The target was a leucine carboxyl methyltransferase from Sphingobacteriaceae.

Target sequence: MNRDYSSISPSAKSLLLAKSLTNIPFVADAVKLIYGNHDLENLYTKDFDEIFLKRLVHFESRYLSLDSLLFASGSLNILEISSGYSFRGLDLVLRHPTIYYLDTDLPGVIDIKKDLVNRLIVEEKLSLKGKLKIEALNALDEDAFLNAINQMPLGPVSIINEGLLVYLNTEEKISLCKTIHKSLKLRGGYWITADVYIKRPDLKNDNDDHFSQFLAAHHVDDNKFESFEQAEQFFLAQGFKLITKATSVWHQLSSLKYIDAALIKKIKEQSNKVGRIRETWVLKAI

Starting minibinder sequence: GIDEHLSRFDNFDDPDNKRAFRRVMRRLIRLIQRVMRNGGKMTPEDKAELKEIMEMMSKLNAKVLLKVLRALMGYDEENGIDLPILH

In silico complex, binder last:
């Protein structure tokens, strides 16, 4: 009997397929469970276009930058909000006996994710060292959020997100900030976010910005910060001090295997320049 | 045009895959263009069209779906659109 994953959104499936071309943990294995090996034949090729390859580098860099800061923080109790089909929690608890990882998203996502994670554990014969919990949570529901925090083991709790803040308008961002601030004042720990995006320097961008709402009903570019300086002031106004920023993860990027030396040099130079479009930050409640 | 953009990505051996790819991409790009002309505002009709396109996409095999994503990334970059699906 074939497992039916038709309830996974086409956008989530497409991003999983792209990310499966990288070493982001367990994505390639999850895609095999979703599609079967037959459907994946010839998915891997050397003729990817430059735009696609830059997006692969972007996705992998985002993942690794958050992982890097999380590891450096020494966090043992971790809450991930709006995790999607990321398997970071599974990867961490596979290797770290002291980690308690609470992996959360909306119920539809979590139902499928539990199944995928269970199948990964069985088929890869994984022996988890830490503790992984996969539970439904609407991150904008303050009471549910605080209840999830209160269920976690004693000690500091670090809260992480990737691919979330670009979908929140200013009011939603402020609401999330208040909830995270309250959580961290109660427990200690850090907020580590991979989502400090600034607006692209487009030639002529209409603020009417007609197309960025198209597939998700949200205006992604309007939800980005004007600059990294404005982002820092925003978080400070919400009670957060910027502690550190992720540095380059260049040496870890598996996605570079698809691109020639000239493009690698171009992408590396762009990722190292002042004014890149996204950063990963560690924030502390003050 | 649309057809020229799609020809860069539609080199499928299986003609059914080529047809599925082109059908989805034409509808996506036309919807994007229509929303663009309407100041970025989606009508109820546009939302219904998007829902139908998403249902079509949900039935695509992995090879076709990845090509749709690649073609959409190219269209987004060339037109400076910043589509949410690409984040």
């Amino acid at each position: 009997m074939n497992r039916d994953y038709s309830s996974i959104s086409p956008s989530a499936k497409s991003l999983l397929l792209a990310k499966s071309l990288t070493n982001i943990p367990f994505v390639a294995d999850a895609v095999k469970l979703i599609y079967g090996n037959h459907d994946l034949e010839n998915l891997y090729t050397k003729d990817f276009d430059e735009i696609f390859l830059k997006r692969l580098v972007h996705f992998e860099s985002r993942y690794l930058s958050l992982d890097s800061l999380l590891f450096a923080s020494g966090s043992l109790n971790i809450l991930e909000i709006s995790s999607g089909y990321s398997f970071r929690g599974l990867d961490l608890v596979l290797r770290h006996p002291t980690i308690y990882y609470l992996d959360t998203d909306l119920p539809g996502v979590i139902d499928i994710k539990k199944d995928l994670v269970n199948r990964l554990i069985v088929e890869e014969k994984l022996s988890l060292k830490g503790k992984l919990k996969i539970e439904a949570l609407n991150a904008l529901d303050e009471d549910a959020f605080l209840n999830a925090i209160n269920q976690m083991p004693l000690g500091p709790v670090s809260i992480i997100n990737e691919g979330l803040l670009v979908y929140l308008n200013t009011e939603e961002k402020i609401s999330l900030c208040k909830t995270i601030h309250k959580s961290l004042k109660l427990r200690g720990g850090y907020w580590i976010t991979a989502d400090v995006y600034i607006k692209r320097p487009d030639l002529k961008n209409d603020n009417d910005d007609h197309f960025s709402q198209f597939l998700a009903a949200h205006h992604v570019d309007d939800n980005k910060f004007e600059s990294f300086e404005q982002a820092e002031q925003f978080f400070l106004a919400q009670g957060f001090k910027l502690i550190t920023k992720a540095t380059s993860v260049w040496h870890q990027l598996s996605s570079l295997k698809y691109i020639d030396a000239a493009l690698i040099k171009k992408i590396k130079e762009q990722s190292n320049k002042v004014g890149r479009i996204r950063e990963t930050w560690v924030l502390k409640a003050i | 045009g649309i057809d020229e953009h799609l020809s860069r990505f539609d080199n499928f051996d299986d003609p059914d895959n080529k047809r599925a790819f082109r059908r989805v991409m034409r509808r996506l790009i036309r919807l994007i263009q229509r929303v663009m002309r309407n100041g970025g505002k989606m009508t109820p009709e546009d939302k219904a069209e998007l829902k139908e396109i998403m249902e079509m996409m949900s039935k695509l095999n992995a090879k076709v779906l990845l090509k749709v994503l690649r073609a959409l990334m190219g269209y987004d970059e060339e037109n400076g659109i910043d589509l949410p699906i690409l984040h």

All structures and outcomes here were predicted by computation, and none was checked by experiment.

The first round made A62D, and the predicted consequence for complex formation was a large loss. Ala62, in the binder's fourth helix, had rested against the target's Leu17 and Tyr35, whereas the variant could not be placed reliably on the target. A carboxylate is costly to strip of water, and this largely nonpolar spot probably offered nothing in return.

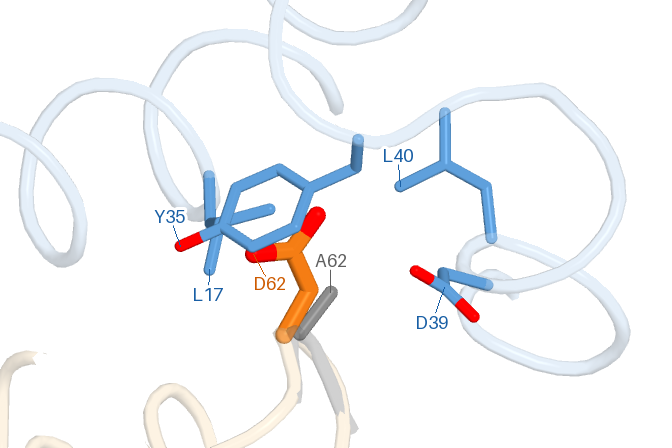
A62D overlaid on the parent's pose near the target's Leu17, Tyr35, Asp39 and Leu40, with the old side chain gray, the new one orange and target residues blue. In every panel, a dashed line is a polar contact in that particular model; some don't hold up in repeat predictions, and the text doesn't count them.

Against the target, the L28S variant was predicted to perform far worse than the parent sequence. Leu28, in the binder's second helix, had no lasting contact with the target, so no lost interaction explained why the binding mode became uncertain. Trading leucine for a small polar residue may have loosened the binder's own helical packing.

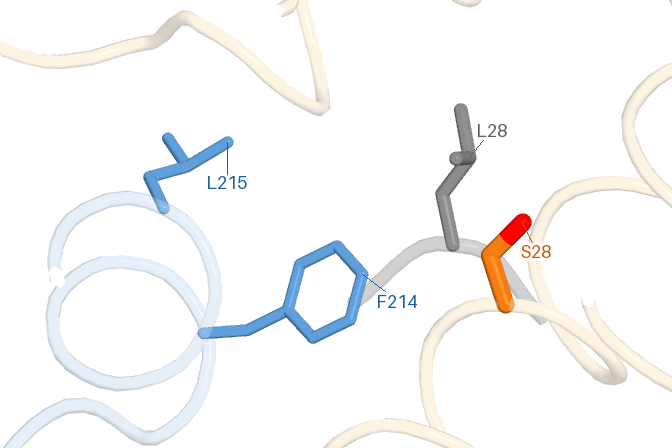
L28S, with the target's Phe214 and Leu215.

L86V pushed predicted binding sharply downward. Leu86, in the binder's C-terminal loop, had only grazed the target's Arg55 and Phe59, yet with valine no dependable complex emerged. Such light contacts hardly accounted for the loss, though a shorter, β-branched side chain might have changed how the tail lay.

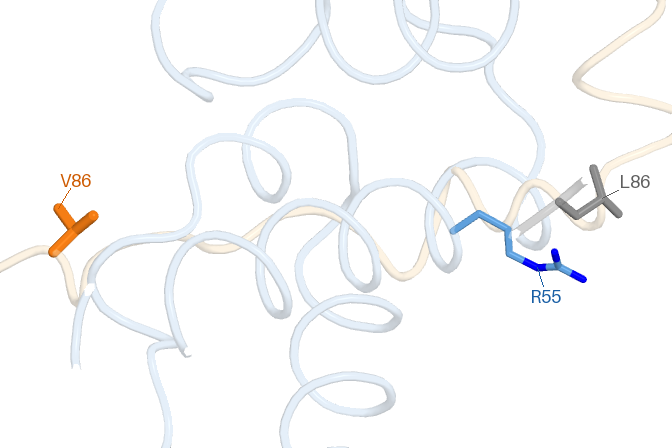
L86V overlaid on the parent's pose, beside the target's Arg55.

Predicted affinity after L86Q stood far below that of the parent sequence. Glutamine restored the reach that valine lacked but put a polar amide near the target's Arg55 and Phe59, and the placement was again unreliable. The two mutations together suggested that both the shape and the nonpolar character of leucine mattered.

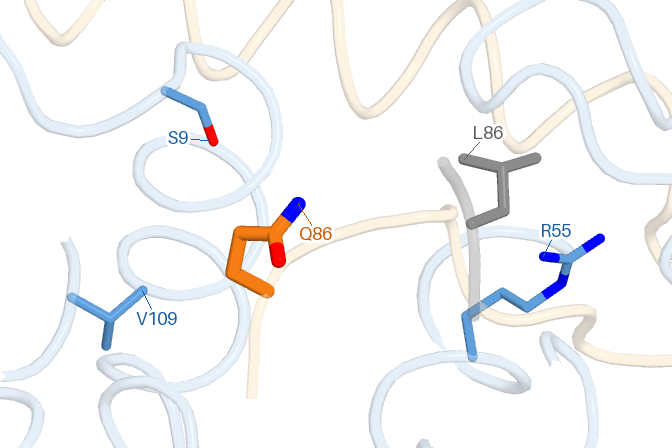
L86Q overlaid on the parent's pose, with the target's Ser9, Arg55 and Val109.

For R70L, the computed effect on complex formation was a heavy loss. From the fourth helix, the binder's Arg70 had formed a salt bridge with the target's Asp49, hydrogen-bonded to the backbone of Asp47 and lain against Phe48 and Phe52. The variant found no convincing orientation. Leucine could in principle suit the aromatic rings, but it could replace neither polar interaction, which likely made it a poor match for this acidic loop.

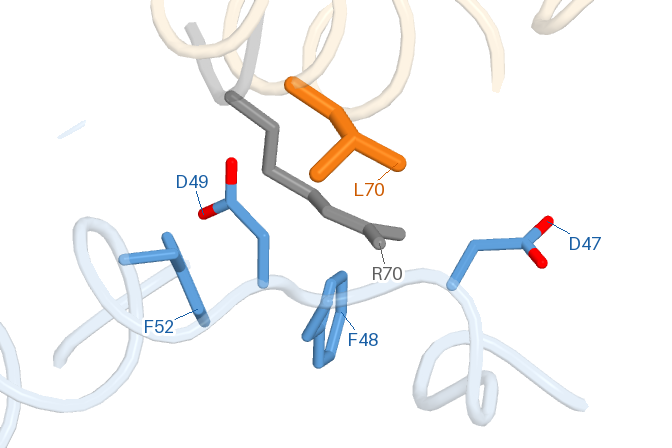
R70L, with the target's Asp47, Phe48, Asp49 and Phe52.

The D82P variant fared much worse than the parent sequence in the predictions. Asp82, in the binder's tail, had paired with the target's Lys224 while sitting close to the like-charged Asp221. Proline removed that possible repulsion, but also gave up the salt bridge and constrained the backbone. Either change could have left the complex as poorly defined as it was.

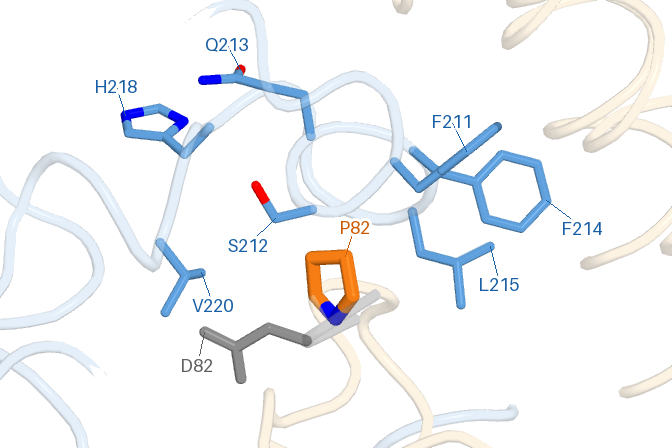
D82P overlaid on the parent's pose, with target residues including Phe211, Phe214, His218 and Val220.

I32D drove modelled binding steeply down. Ile32, on the binder's second helix, had leaned on the target's Phe211, and with aspartate there the model settled on no trustworthy arrangement. A short, charged side chain is a poor partner for a phenyl ring and may also have destabilized the helix.

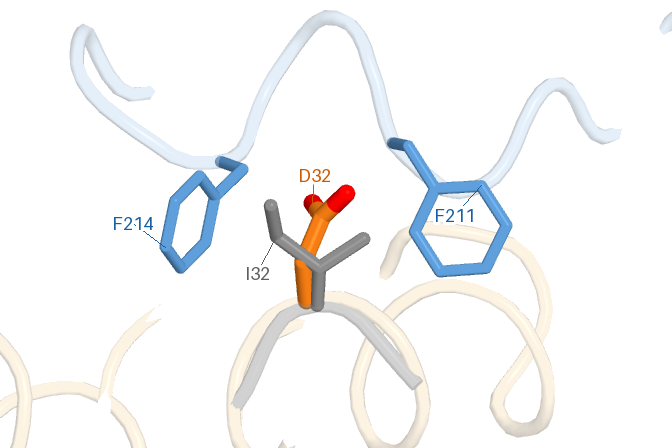
I32D overlaid on the parent's pose, near the target's Phe211 and Phe214.

With M54E, predicted affinity rose far above that of the parent sequence. Met54, in the binder's third helix, had packed against the target's Pro10, which Glu54 merely brushed. No new salt bridge appeared, so the contacts did not explain the gain. Perhaps this position was better served by a side chain at ease in water. The variant became the parent sequence.

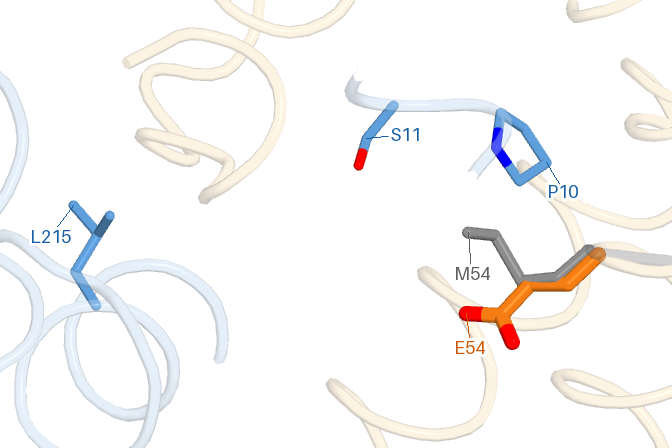
M54E, with the target's Pro10, Ser11 and Leu215.

The next round made L86Y, at a large predicted cost to complex formation. In the new parent, the backbone of the binder's Leu86 hydrogen-bonded to the target's Arg55, but Tyr86 kept no consistent contact. The binder shifted, and its Pro84 and Ile85 came away from the target's Val220 and Ser11, while its Asp82 left the vicinity of Asp221. With smaller, polar and now bulkier replacements all scoring against it, change at this position seemed to upset a close fit that seated the tail.

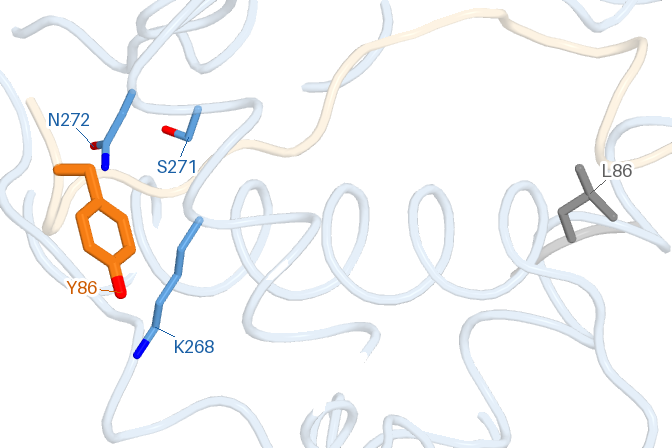
L86Y with the earlier binder overlaid on the variant's pose, near the target's Lys268, Ser271 and Asn272.

The G80V variant was computed to perform far worse against the target than the parent sequence. Glycine and valine alike only skimmed the target's Arg200, so the contacts gave no explanation. Position 80 lay in the loop following the binder's fourth helix, where the chain may have needed backbone angles that glycine adopts easily and valine resists.

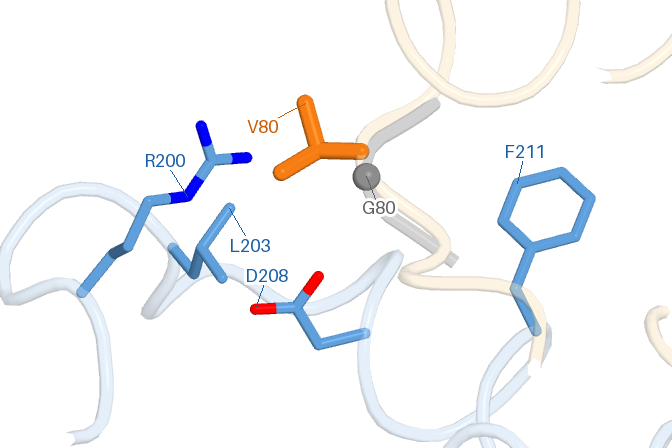
G80V, with the target's Arg200, Leu203, Asp208 and Phe211.

L65F sent predicted binding a long way down. Leu65, in the binder's fourth helix, had nestled against Lys13, Ser14 and Leu17 on a target helix, and the variant had no well-supported docking position. Phenylalanine kept the site hydrophobic, so the likelier trouble was fitting a rigid ring between closely packed helices.

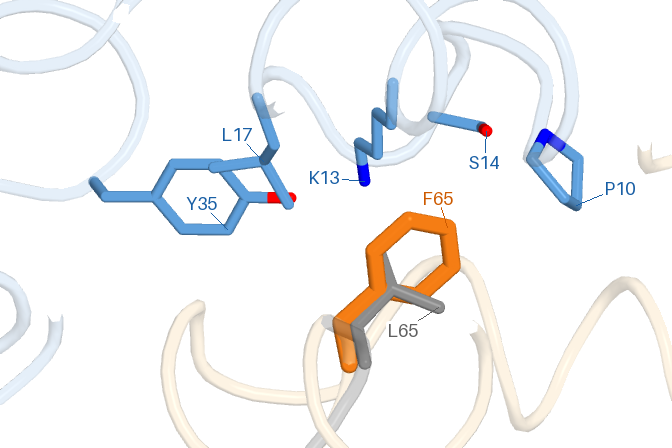
L65F, with the target's Pro10, Lys13, Ser14, Leu17 and Tyr35.

Expected affinity after R37A stood above that of the parent sequence. Neither arginine nor alanine at this position in the binder's second helix made a persistent target contact. Elsewhere, the binder's Leu69 gained packing against the target's Leu15, and its Glu77 formed a salt bridge with Arg200. The benefit therefore looked indirect, perhaps a small adjustment allowed by a helix-friendly residue with no charge. R37A was carried forward alongside M54E.

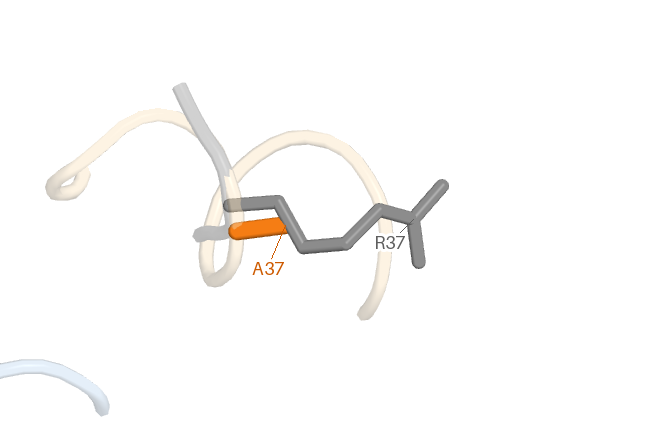
R37A, with no target residue close enough to be drawn.

The modelled consequence of L65I for complex formation was a severe loss. Isoleucine has the same volume as the leucine that had packed against the target's Lys13, Ser14 and Leu17, yet the binder again could not be positioned with any assurance. Taken with L65F, this pointed to shape, since neither a ring nor a branch close to the backbone stood in for leucine.

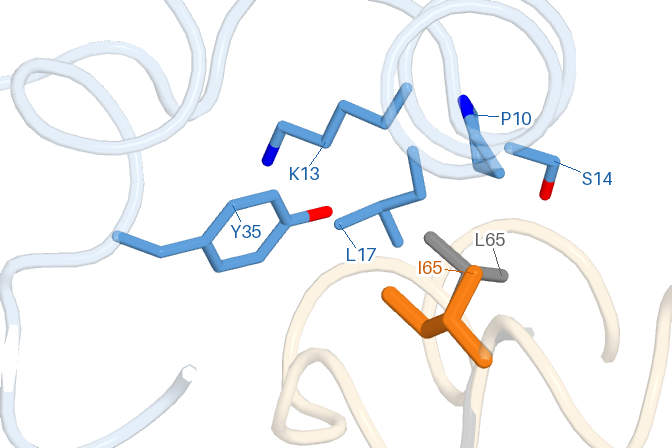
L65I, with the target's Pro10, Lys13, Ser14, Leu17 and Tyr35.

The I85F variant was predicted to perform better than the parent sequence. Ile85, in the binder's tail, had made only glancing contact with the target's Ser11 and Leu15. Phe85 packed properly on Ser11, and its backbone hydrogen-bonded to Tyr167. The binder's Met73 also reached the target's Phe59, Glu77 recovered a salt bridge with Arg55, and His87 settled against Lys224, although Leu86 lost its packing on Arg55. The larger ring plausibly filled space that isoleucine had left open and steadied the tail. This mutation joined the parent sequence.

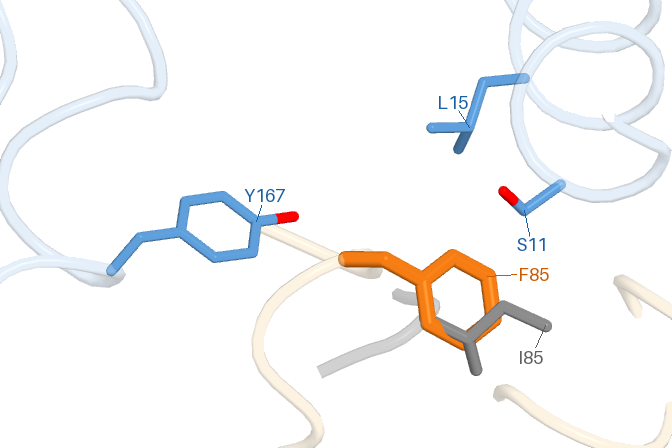
I85F, with the target's Ser11, Leu15 and Tyr167.

A62P left predicted binding about where it was. The binder's Ala62 had packed on the target's Leu17 and Tyr35, with a backbone hydrogen bond to Asp39. Pro62 kept the packing and extended it to Asp39 and Leu40, but lost the hydrogen bond, as expected for a residue with no amide hydrogen. The changes may have cancelled out. Set beside A62D, this suggested that the site accepted compact nonpolar residues but not a negative charge. The parent sequence kept alanine.

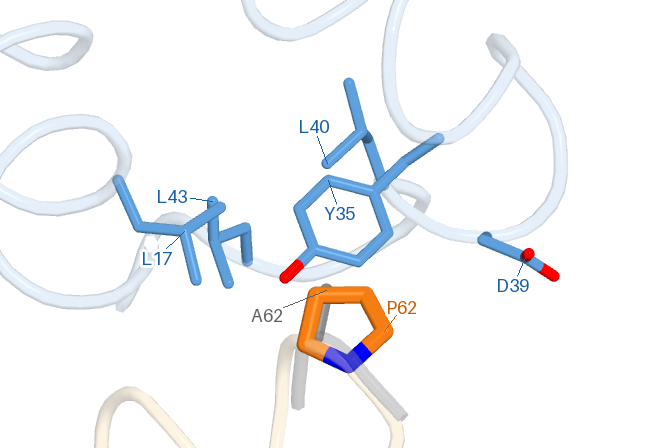
A62P, with the target's Leu17, Tyr35, Asp39, Leu40 and Leu43.

The best design overall was M54E+R37A+I85F, with a confidently modelled interface and predicted binding far better than that of the starting minibinder.

Final sequence: GIDEHLSRFDNFDDPDNKRAFRRVMRRLIRLIQRVMANGGKMTPEDKAELKEIEEMMSKLNAKVLLKVLRALMGYDEENGIDLPFLH

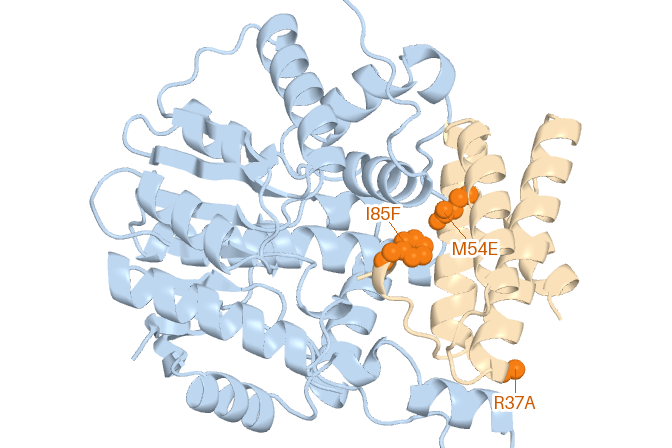
The final complex, with the target pale blue, the binder pale orange and the side chains that differ from the start as orange spheres.

Taken together, the predictions favored a well-fitted nonpolar face on the binder's fourth helix. That meant a compact, uncharged residue at 62 against the target's Leu17 and Tyr35, and leucine specifically at 65. Leu66, Leu69 and Met73, never varied, extended this face across the target's Ser14, Leu15, Ala18, Phe52 and Phe59. Complementary charges bordered it, with the binder's Arg70 meeting the target's Asp49, its Asp76 and Glu77 meeting Arg55, and Glu77 also reaching Arg200.

In the binder's tail, the predictions favored glycine at 80, aspartate at 82 facing the target's Arg200 and Lys224, phenylalanine at 85 and leucine at 86. Backbone hydrogen bonds from positions 85, 86 and 87 tied this stretch to the target's Tyr167, Arg55 and Arg62. On the second helix, Gln33 and Met36 covered the target's Phe211, and the hydrophobic Leu28 and Ile32 appeared worth keeping, possibly for the fold. Glutamate at 54 and alanine at 37 were preferred despite little or no direct contact.

The changes to avoid, on these predictions, were aspartate at the nonpolar positions 32 and 62, serine at 28, loss of the arginine at 70, stiffer residues at 80 or 82, and even conservative-looking replacements for the leucines at 65 and 86.